# A nanobody interface on TonB

The binder covers a helical face of the energy transducer TonB from Alphaproteobacteria, where aromatic side chains lie among basic ones, together with a neighbouring proline-rich loop. The target sequence may represent one domain of the protein.

Target sequence: AQQAAQASAPAAPTARRGAADGLDVSAPPGASRNYAAKVRSWLYAHKIYPRRARMRHEEGRVQVRFVIDRAGVLIEGVIIQGSGNGALDEEAAAMMRRASPFPKAPGDVPGERIEFVAPIEFILPV

Starting nanobody (VHH, 121 residues): QVQLQESGGGVVGPGGSLRLACAFSGRISSIDILAWFRQTPGEERDFVAAIMGDSDRTSYGDFVEGRFTITRDNAKNTVNLQMNFLKPEDTADYYCAAADDDDTDEFGFYWGQGTQVTVSS

Folding the sequences together gives this model.
Amino acid sequence: AQQAAQASAPAAPTARRGAADGLDVSAPPGASRNYAAKVRSWLYAHKIYPRRARMRHEEGRVQVRFVIDRAGVLIEGVIIQGSGNGALDEEAAAMMRRASPFPKAPGDVPGERIEFVAPIEFILPV
Amino acid sequence: QVQLQESGGGVVGPGGSLRLACAFSGRISSIDILAWFRQTPGEERDFVAAIMGDSDRTSYGDFVEGRFTITRDNAKNTVNLQMNFLKPEDTADYYCAAADDDDTDEFGFYWGQGTQVTVSS
Repeated sequence: AQQAAQASAPAAPTARRGAADGLDVSAPPGASRNYAAKVRSWLYAHKIYPRRARMRHEEGRVQVRFVIDRAGVLIEGVIIQGSGNGALDEEAAAMMRRASPFPKAPGDVPGERIEFVAPIEFILPV
Repeated sequence: QVQLQESGGGVVGPGGSLRLACAFSGRISSIDILAWFRQTPGEERDFVAAIMGDSDRTSYGDFVEGRFTITRDNAKNTVNLQMNFLKPEDTADYYCAAADDDDTDEFGFYWGQGTQVTVSS
């Protein structure tokens, strides 16, 4: 039997890392949430709408996962669900690299490596 | 509750320089990120530069290619963008933006009203 269902540890205690939050949720909620918001805002500030996609009115959402160290240096960044559009997917990967280093992890956020999962939305004004 | 006002835009020839300033006021105690974006008519705002509110960490869009420098002056509550070696493609409305750590559910910036930069021969 495969351990392909290892992501299905649904009865796990609150100490289990929450993929949706992108942080280890065992920390006090306010501290973890504030840091996650700062990291997310920093990442989103680095979004560049690819010119070719913008001119073609191509929109999409890319789900990314990235891991940083306590100094905010990007260790790993991957696309876990692509948009179906190569230019948008390439930008999502590029923006993670441009944003490194991210905000430094505060003392009340535990762990030597901190994982984030975030949507990157490419939406054009009407 | 953060108010932003840009200044310093204008018309300059190719290769010229301009210095944009953005004054911010209001509830400024937890501003995490100060940034500049630019926009041409009918397009989304493009990232130009960002600086963290509490450190010297900066970041720039790829098109900047070392020509622009973002700085902040905490004594004057300003963030500045020095733009050198300007090209016609830099023509745009330039917007100052600020983000704080109170964004709990979605990405958001407070925005200024913009200042026009025109680079023409």

Numbering runs sequentially along each chain, not by an antibody scheme. All structures and binding outcomes here are computed, not measured. Each step makes replacements in the best design so far, initially the starting nanobody.

## CDR3 and the target helix

In step 1, the R57Q+F107I+F109Q variant is predicted to roughly tie with the starting design on affinity, and it is not kept. In CDR2, R57 lies against target W42 and P101 and hydrogen-bonds to the backbone of target S100, whereas Q57 bonds to the backbone of target P101 and F102. In CDR3, I107 trades target S41 and Y44 for A45, which position 109 releases. The tie may conceal opposing effects.

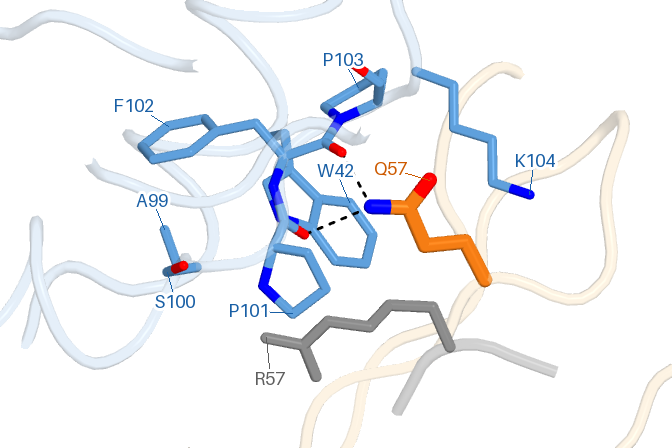
R57Q beside target W42 and the A99 to K104 stretch, with the old side chain gray, the new one orange and target residues blue. Throughout, dashed lines are the polar contacts of just the one model drawn; the text goes by what most predictions agree on, which may be fewer bonds.

In step 2, with F109D included, the binder is expected to underperform the best design so far. The CDR3 phenylalanine rests against target A45, and the aspartate variant cannot be placed with confidence. A charge on a short side chain may be costly beside this nonpolar spot.

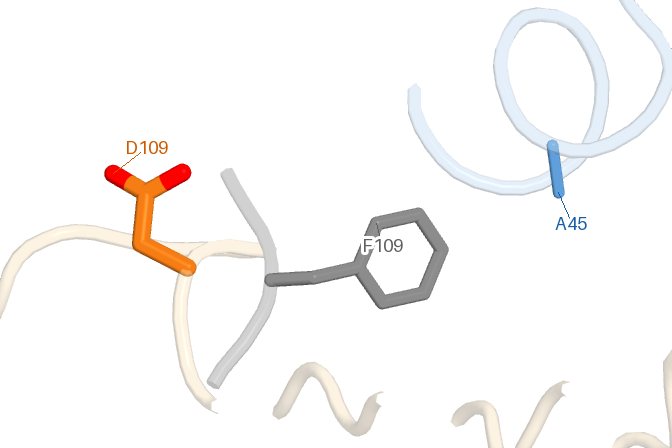
F109D near target A45, with the variant laid onto the earlier pose.

In step 3, F109Q alone makes the binder a far better predicted binder of the target, and it is carried forward. Q109 forms no lasting contact, but the nanobody repositions and its F107 takes over target A45. A neutral polar side chain plausibly permits this rearrangement without the cost of aspartate's charge. The result also implies that R57Q and F107I together offset this gain in step 1.

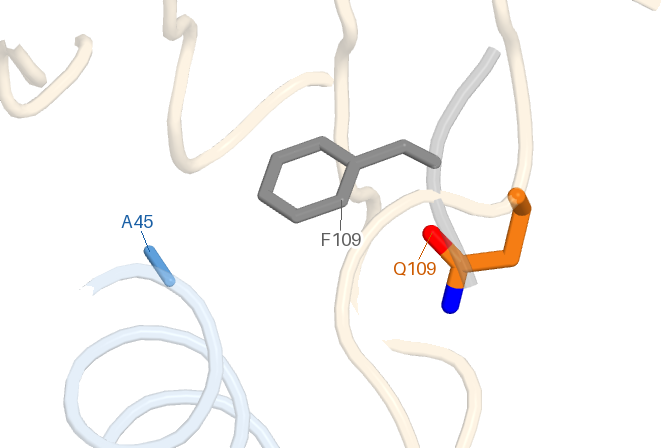
F109Q beside target A45.

In step 4, the F107A variant loses heavily to the best design so far on predicted affinity. The CDR3 ring spans target S41, Y44 and A45, and with alanine no reliable complex emerges. A methyl group probably cannot cover enough of this helical surface.

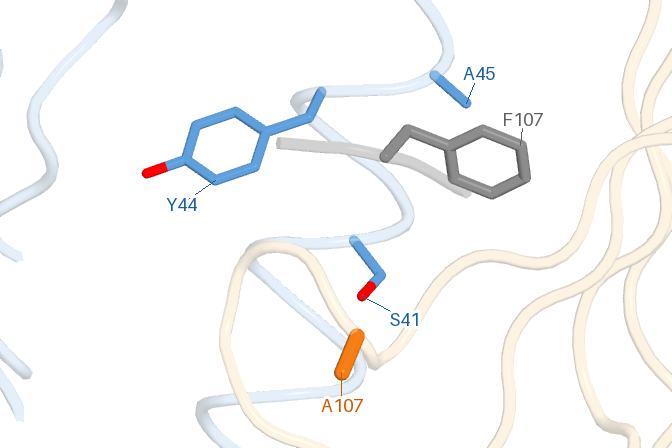
F107A near target S41, Y44 and A45, with the variant laid onto the earlier pose.

## The CDR loops around target W42 and Y44

In step 5, as long as I33V+S59D+D102T is included, the binder is expected to fall far behind the best design so far. Before the change, I33 in CDR1 contacts target S41 and W42, and D102 in CDR3 grazes target A37. S59 in CDR2 fits against target W42 and H46, hydrogen-bonding to the histidine. The variant has no dependable pose, and the loss cannot be assigned to one replacement.

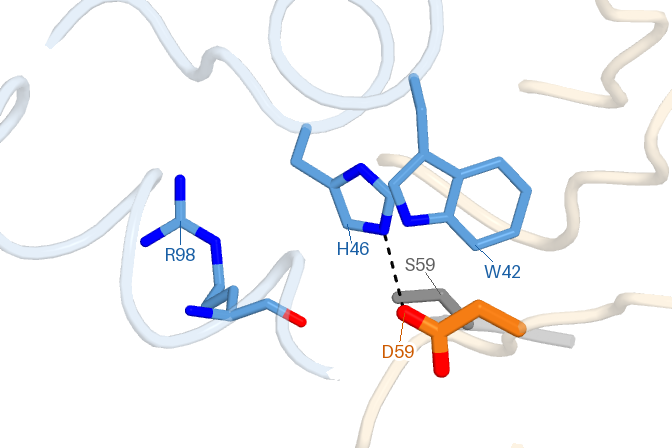
S59D with target W42, H46 and R98.

In step 6, E106G yields a poorer predicted binder than the best design so far. The CDR3 glutamate only brushes target Y44 and the glycine makes no stable contact, yet the binding orientation changes. Binder M52 loses target F102, and binder F107 loses target S41. Glycine may loosen the loop, affecting residues well beyond its own position.

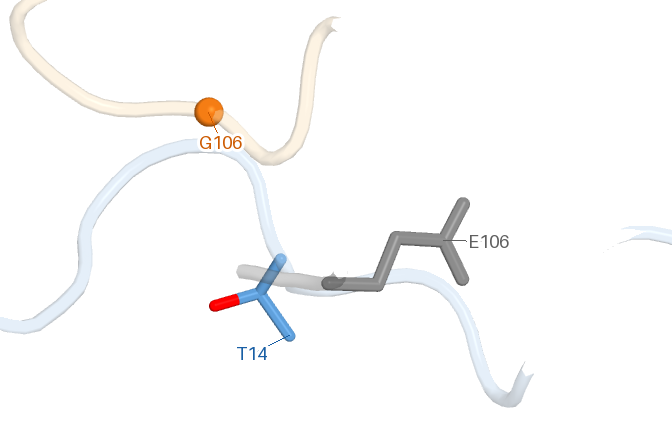
E106G with target T14, with the old binder laid onto the new pose.

In step 7, the I51V+S59D+D105Q variant is predicted to lose by a wide margin on affinity, and its placement is uncertain. I51 in CDR2 and D105 in CDR3 have only marginal contact with target W42 and Y44, respectively. S59D is shared with step 5, which makes a charge against target W42 the likeliest cause, although neither step isolates it.

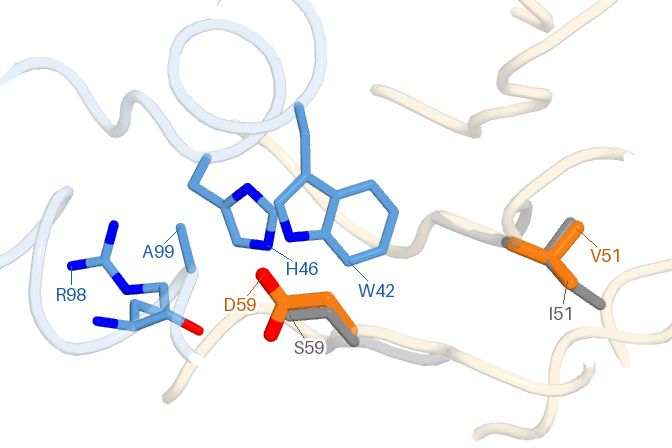
S59D and I51V near target W42, H46, R98 and A99, with the variant laid onto the earlier pose.

## CDR2 beside target K38 and H46

In step 8, a binder carrying S59N is expected to underperform the best design so far. Asparagine preserves the serine's contacts with target W42 and H46 and adds a hydrogen bond to the backbone of target R98. Elsewhere, framework E43 loses its salt bridge to target R54, and CDR1 D32 leaves target K38. These losses may outweigh the local gain.

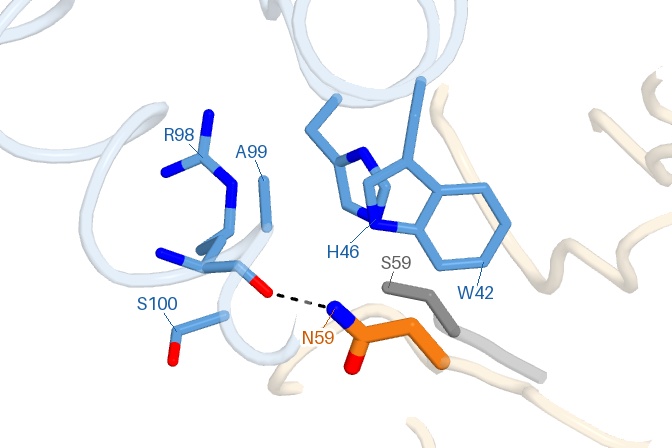
S59N among target W42, H46, R98, A99 and S100.

In step 9, D54K makes the binder a far poorer predicted partner for the target. The CDR2 aspartate forms a salt bridge with target K38, and the lysine variant finds no convincing position. Reversing the charge presumably turns attraction into repulsion.

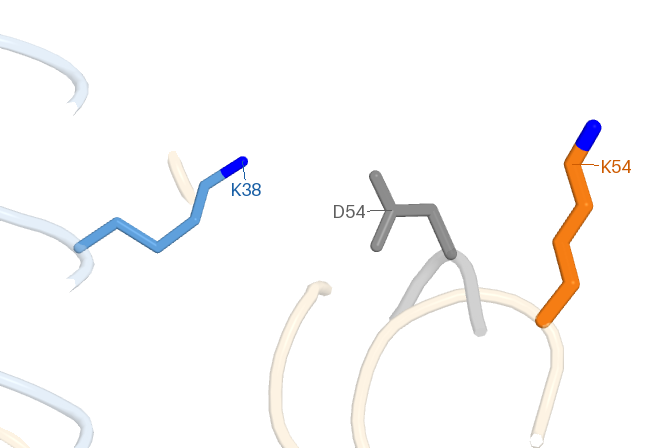
D54K beside target K38.

In step 10, the D54E variant loses to the best design so far on modelled affinity, though less severely than D54K. Glutamate keeps the charge but not the salt bridge to target K38, and binder M52 loses target F102 as the nanobody moves. The site appears to need aspartate's shorter reach as well as its charge.

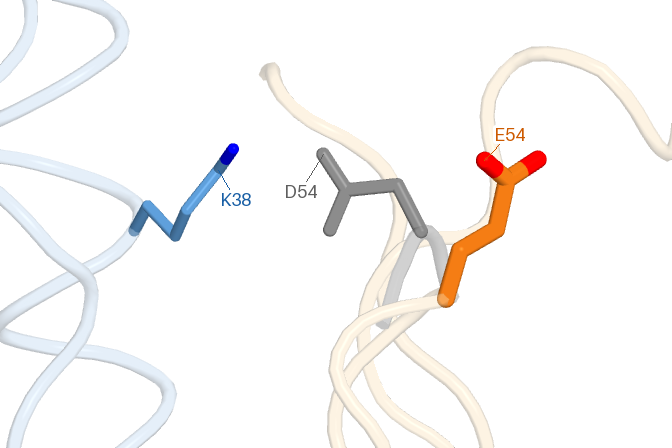
D54E beside target K38.

In step 11, with S59A included, the binder is expected to trail the best design so far by a large margin. Alanine lacks the hydroxyl that bonds to target H46, and no trustworthy pose results. Taken with the milder loss for asparagine, which keeps that bond, this suggests a need for a neutral hydrogen-bonding side chain.

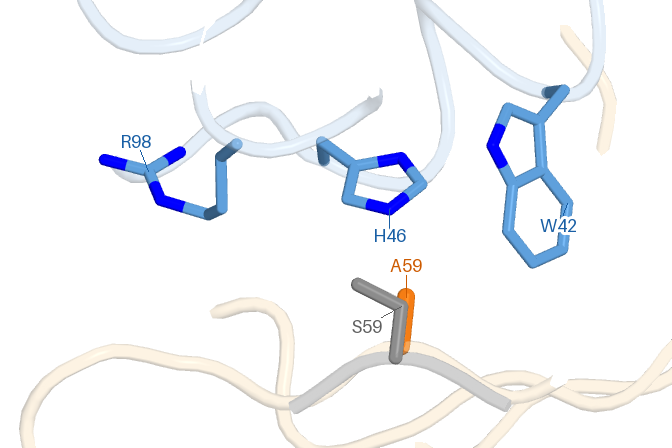
S59A near target W42, H46 and R98, with the variant laid onto the earlier pose.

In step 12, M52T+S59N+A99S produces a far stronger predicted binder, and all three replacements are carried forward. In CDR2, T52 keeps the methionine's contacts with target W42 and P103 but exchanges target F102 for K38. N59 again bonds to target H46 and the R98 backbone, while CDR3 position 99 still only skims target S41. In the adjusted pose, binder R57 gains target P103 and the F102 backbone, and framework E44 replaces E43 in pairing with target R54. Since S59N alone is unfavorable, the gain must involve the other replacements, separately or in combination with it.

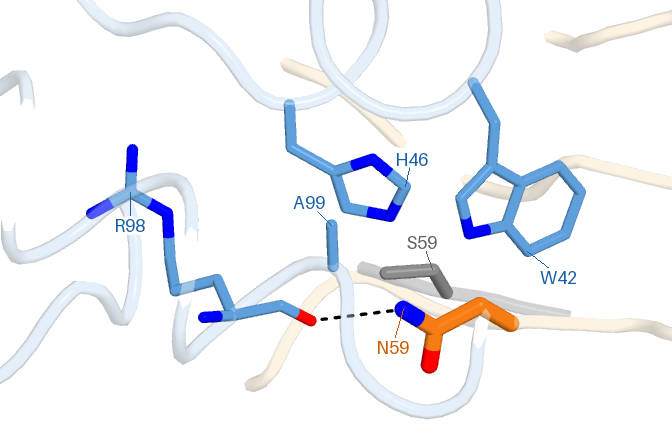
S59N with target W42, H46, R98 and A99.

## CDR1 and the acidic loop residues

In step 13, the I33V variant wins on predicted affinity against the best design so far and is retained. Valine keeps the isoleucine's contacts with target S41 and W42 and adds A45. The backbone of binder I31 now bonds to target S41, and framework F37 reaches target I48, although binder E44 gives up its salt bridge to target R54. The smaller side chain probably lets CDR1 settle closer to the helix. Its presence in step 5 was therefore a poor guide to its own effect.

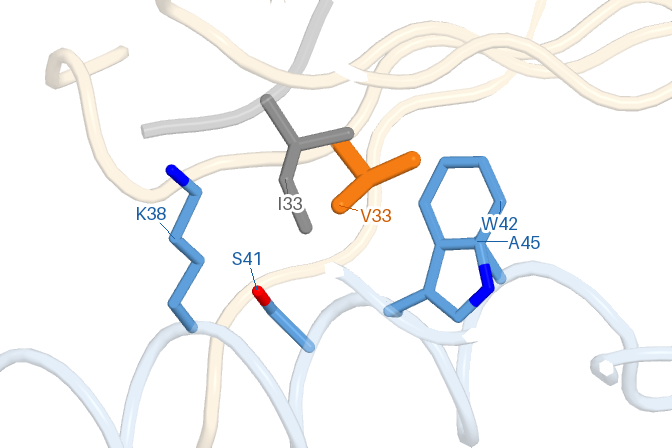
I33V among target K38, S41, W42 and A45.

In step 14, as long as I51L+D56Q+D102S is included, the binder is expected to fall well short of the best design so far. Binder positions 51 and 102 remain peripheral, but neutral Q56 in CDR2 loses the aspartate's salt bridge to target K38. The nanobody also shifts, undoing the new contacts of its I31, V33 and F37. The missing charge is a plausible cause, but it is not tested alone.

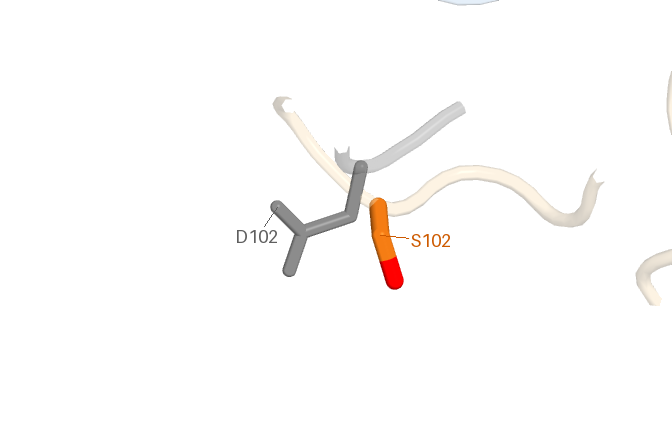
D102S, with the old binder laid onto the new pose and no target residue near enough to be drawn.

In step 15, T58I+S99I+D100G gives a weaker predicted binder than the best design so far. CDR2 position 58 stays at the edge of target W42. In CDR3, S99 by now rests against target Y44 and A45, whereas I99 contacts target S41 and A45, and G100 loses a light touch on target Y44. Binder I31 also loses its backbone bond to target S41. Added bulk at 99 or flexibility at 100 could explain the altered fit.

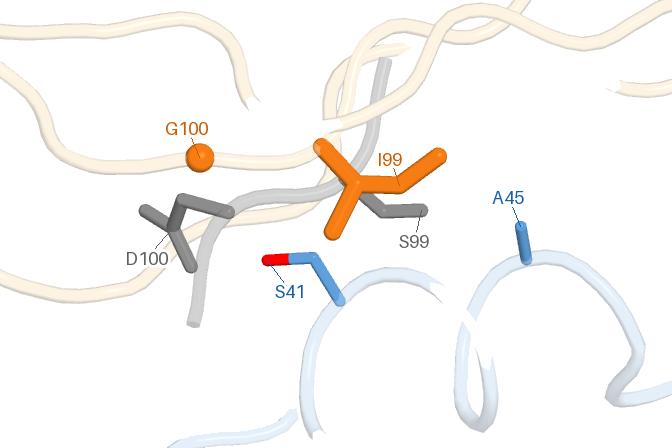
S99I and D100G near target S41 and A45, with the old binder laid onto the new pose.

In step 16, the D56A+D102E+D103E variant loses heavily on computed affinity. A56 cannot form the salt bridge to target K38. In CDR3, D102 is marginal, but D103 lies against target Y44 and E121, pairs with target K47 and bonds to the E121 backbone. Neither glutamate holds a contact. As with D54E, extra length may spoil an aspartate's geometry, though the simultaneous loss at 56 prevents a firm attribution.

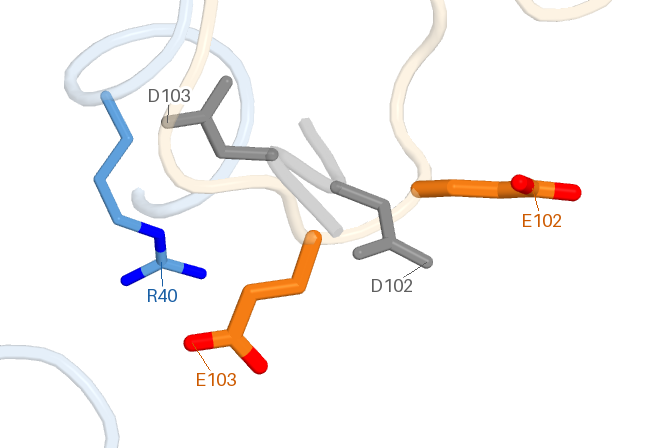
D103E and D102E with target R40, with the old binder laid onto the new pose.

## The proline-rich target loop and the CDR3 contacts

In step 17, with R57W included, the binder is expected to track the best design so far closely, and arginine stays. R57 in CDR2 contacts target W42, P101 and P103 and bonds to the backbone of target A71 and F102. Tryptophan extends the packing to target F102 and K104 and exchanges the A71 bond for one to target P101. Both large side chains seem to suit this loop, and broader contact brings no evident gain.

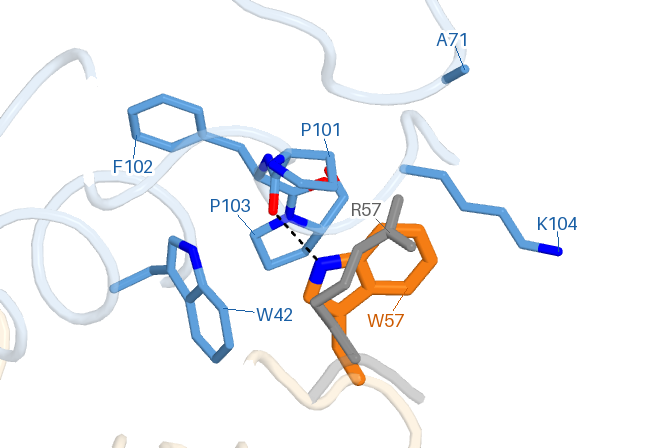
R57W among target W42, A71, P101, F102, P103 and K104.

In step 18, R57Q+D101Y+F107Y makes the binder a poorer predicted binder than the best design so far. Q57 bonds to the backbone of target P101 instead of A71 and F102. In CDR3, Y101 loses the aspartate's salt bridge to target R40. F107, which at this stage contacts target R54, L124 and P125, moves as tyrosine to target Y44 and E121, while binder D103 loses target Y44 and K47. The tyrosine may displace D103, but the three effects cannot be separated.

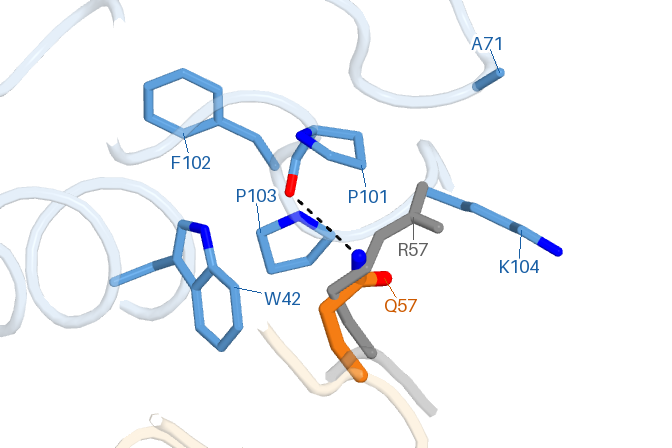
R57Q among target W42, A71, P101, F102, P103 and K104.

## The resulting complex

The best design overall is that of step 13, which carries I33V+M52T+S59N+A99S+F109Q. Its interface is modelled with confidence, and it is predicted to bind far better than the starting nanobody.

Final sequence: QVQLQESGGGVVGPGGSLRLACAFSGRISSIDVLAWFRQTPGEERDFVAAITGDSDRTNYGDFVEGRFTITRDNAKNTVNLQMNFLKPEDTADYYCAASDDDDTDEFGQYWGQGTQVTVSS

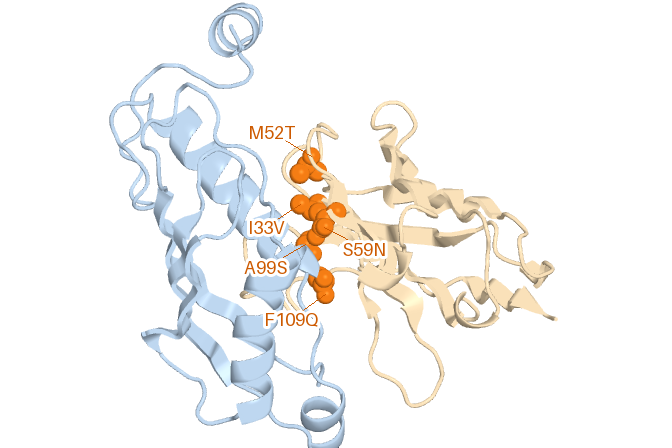
The whole final complex, with the target pale blue, the binder pale orange and the side chains that differ from the start as orange spheres.

## What this target wants from a binder

The predictions favor compact side chains over the helix around target W42 and A45. Valine is preferred to isoleucine at binder position 33, while T52 and S99 are supported only as part of a combination. Binder position 59 favors a neutral hydrogen-bonding partner for target H46, with asparagine succeeding only alongside M52T and A99S. Position 57 accepts arginine or tryptophan against the proline-rich loop.

Around this centre, the models favor aspartates facing basic residues: binder D54 and D56 at target K38, D101 at target R40 and D103 at target K47. Only D54 is tested alone. CDR3 does best with phenylalanine at 107 and glutamine at 109, which ultimately bonds to the backbone of target Y44 and A45.

The predictions argue against reversing or lengthening binder D54, alanine at 59 or 107, glycine at 106, aspartate at 109 and, less directly, aspartate at 59. Because additional local contacts do not reliably improve predicted binding, each replacement is best judged by the fit of the whole nanobody.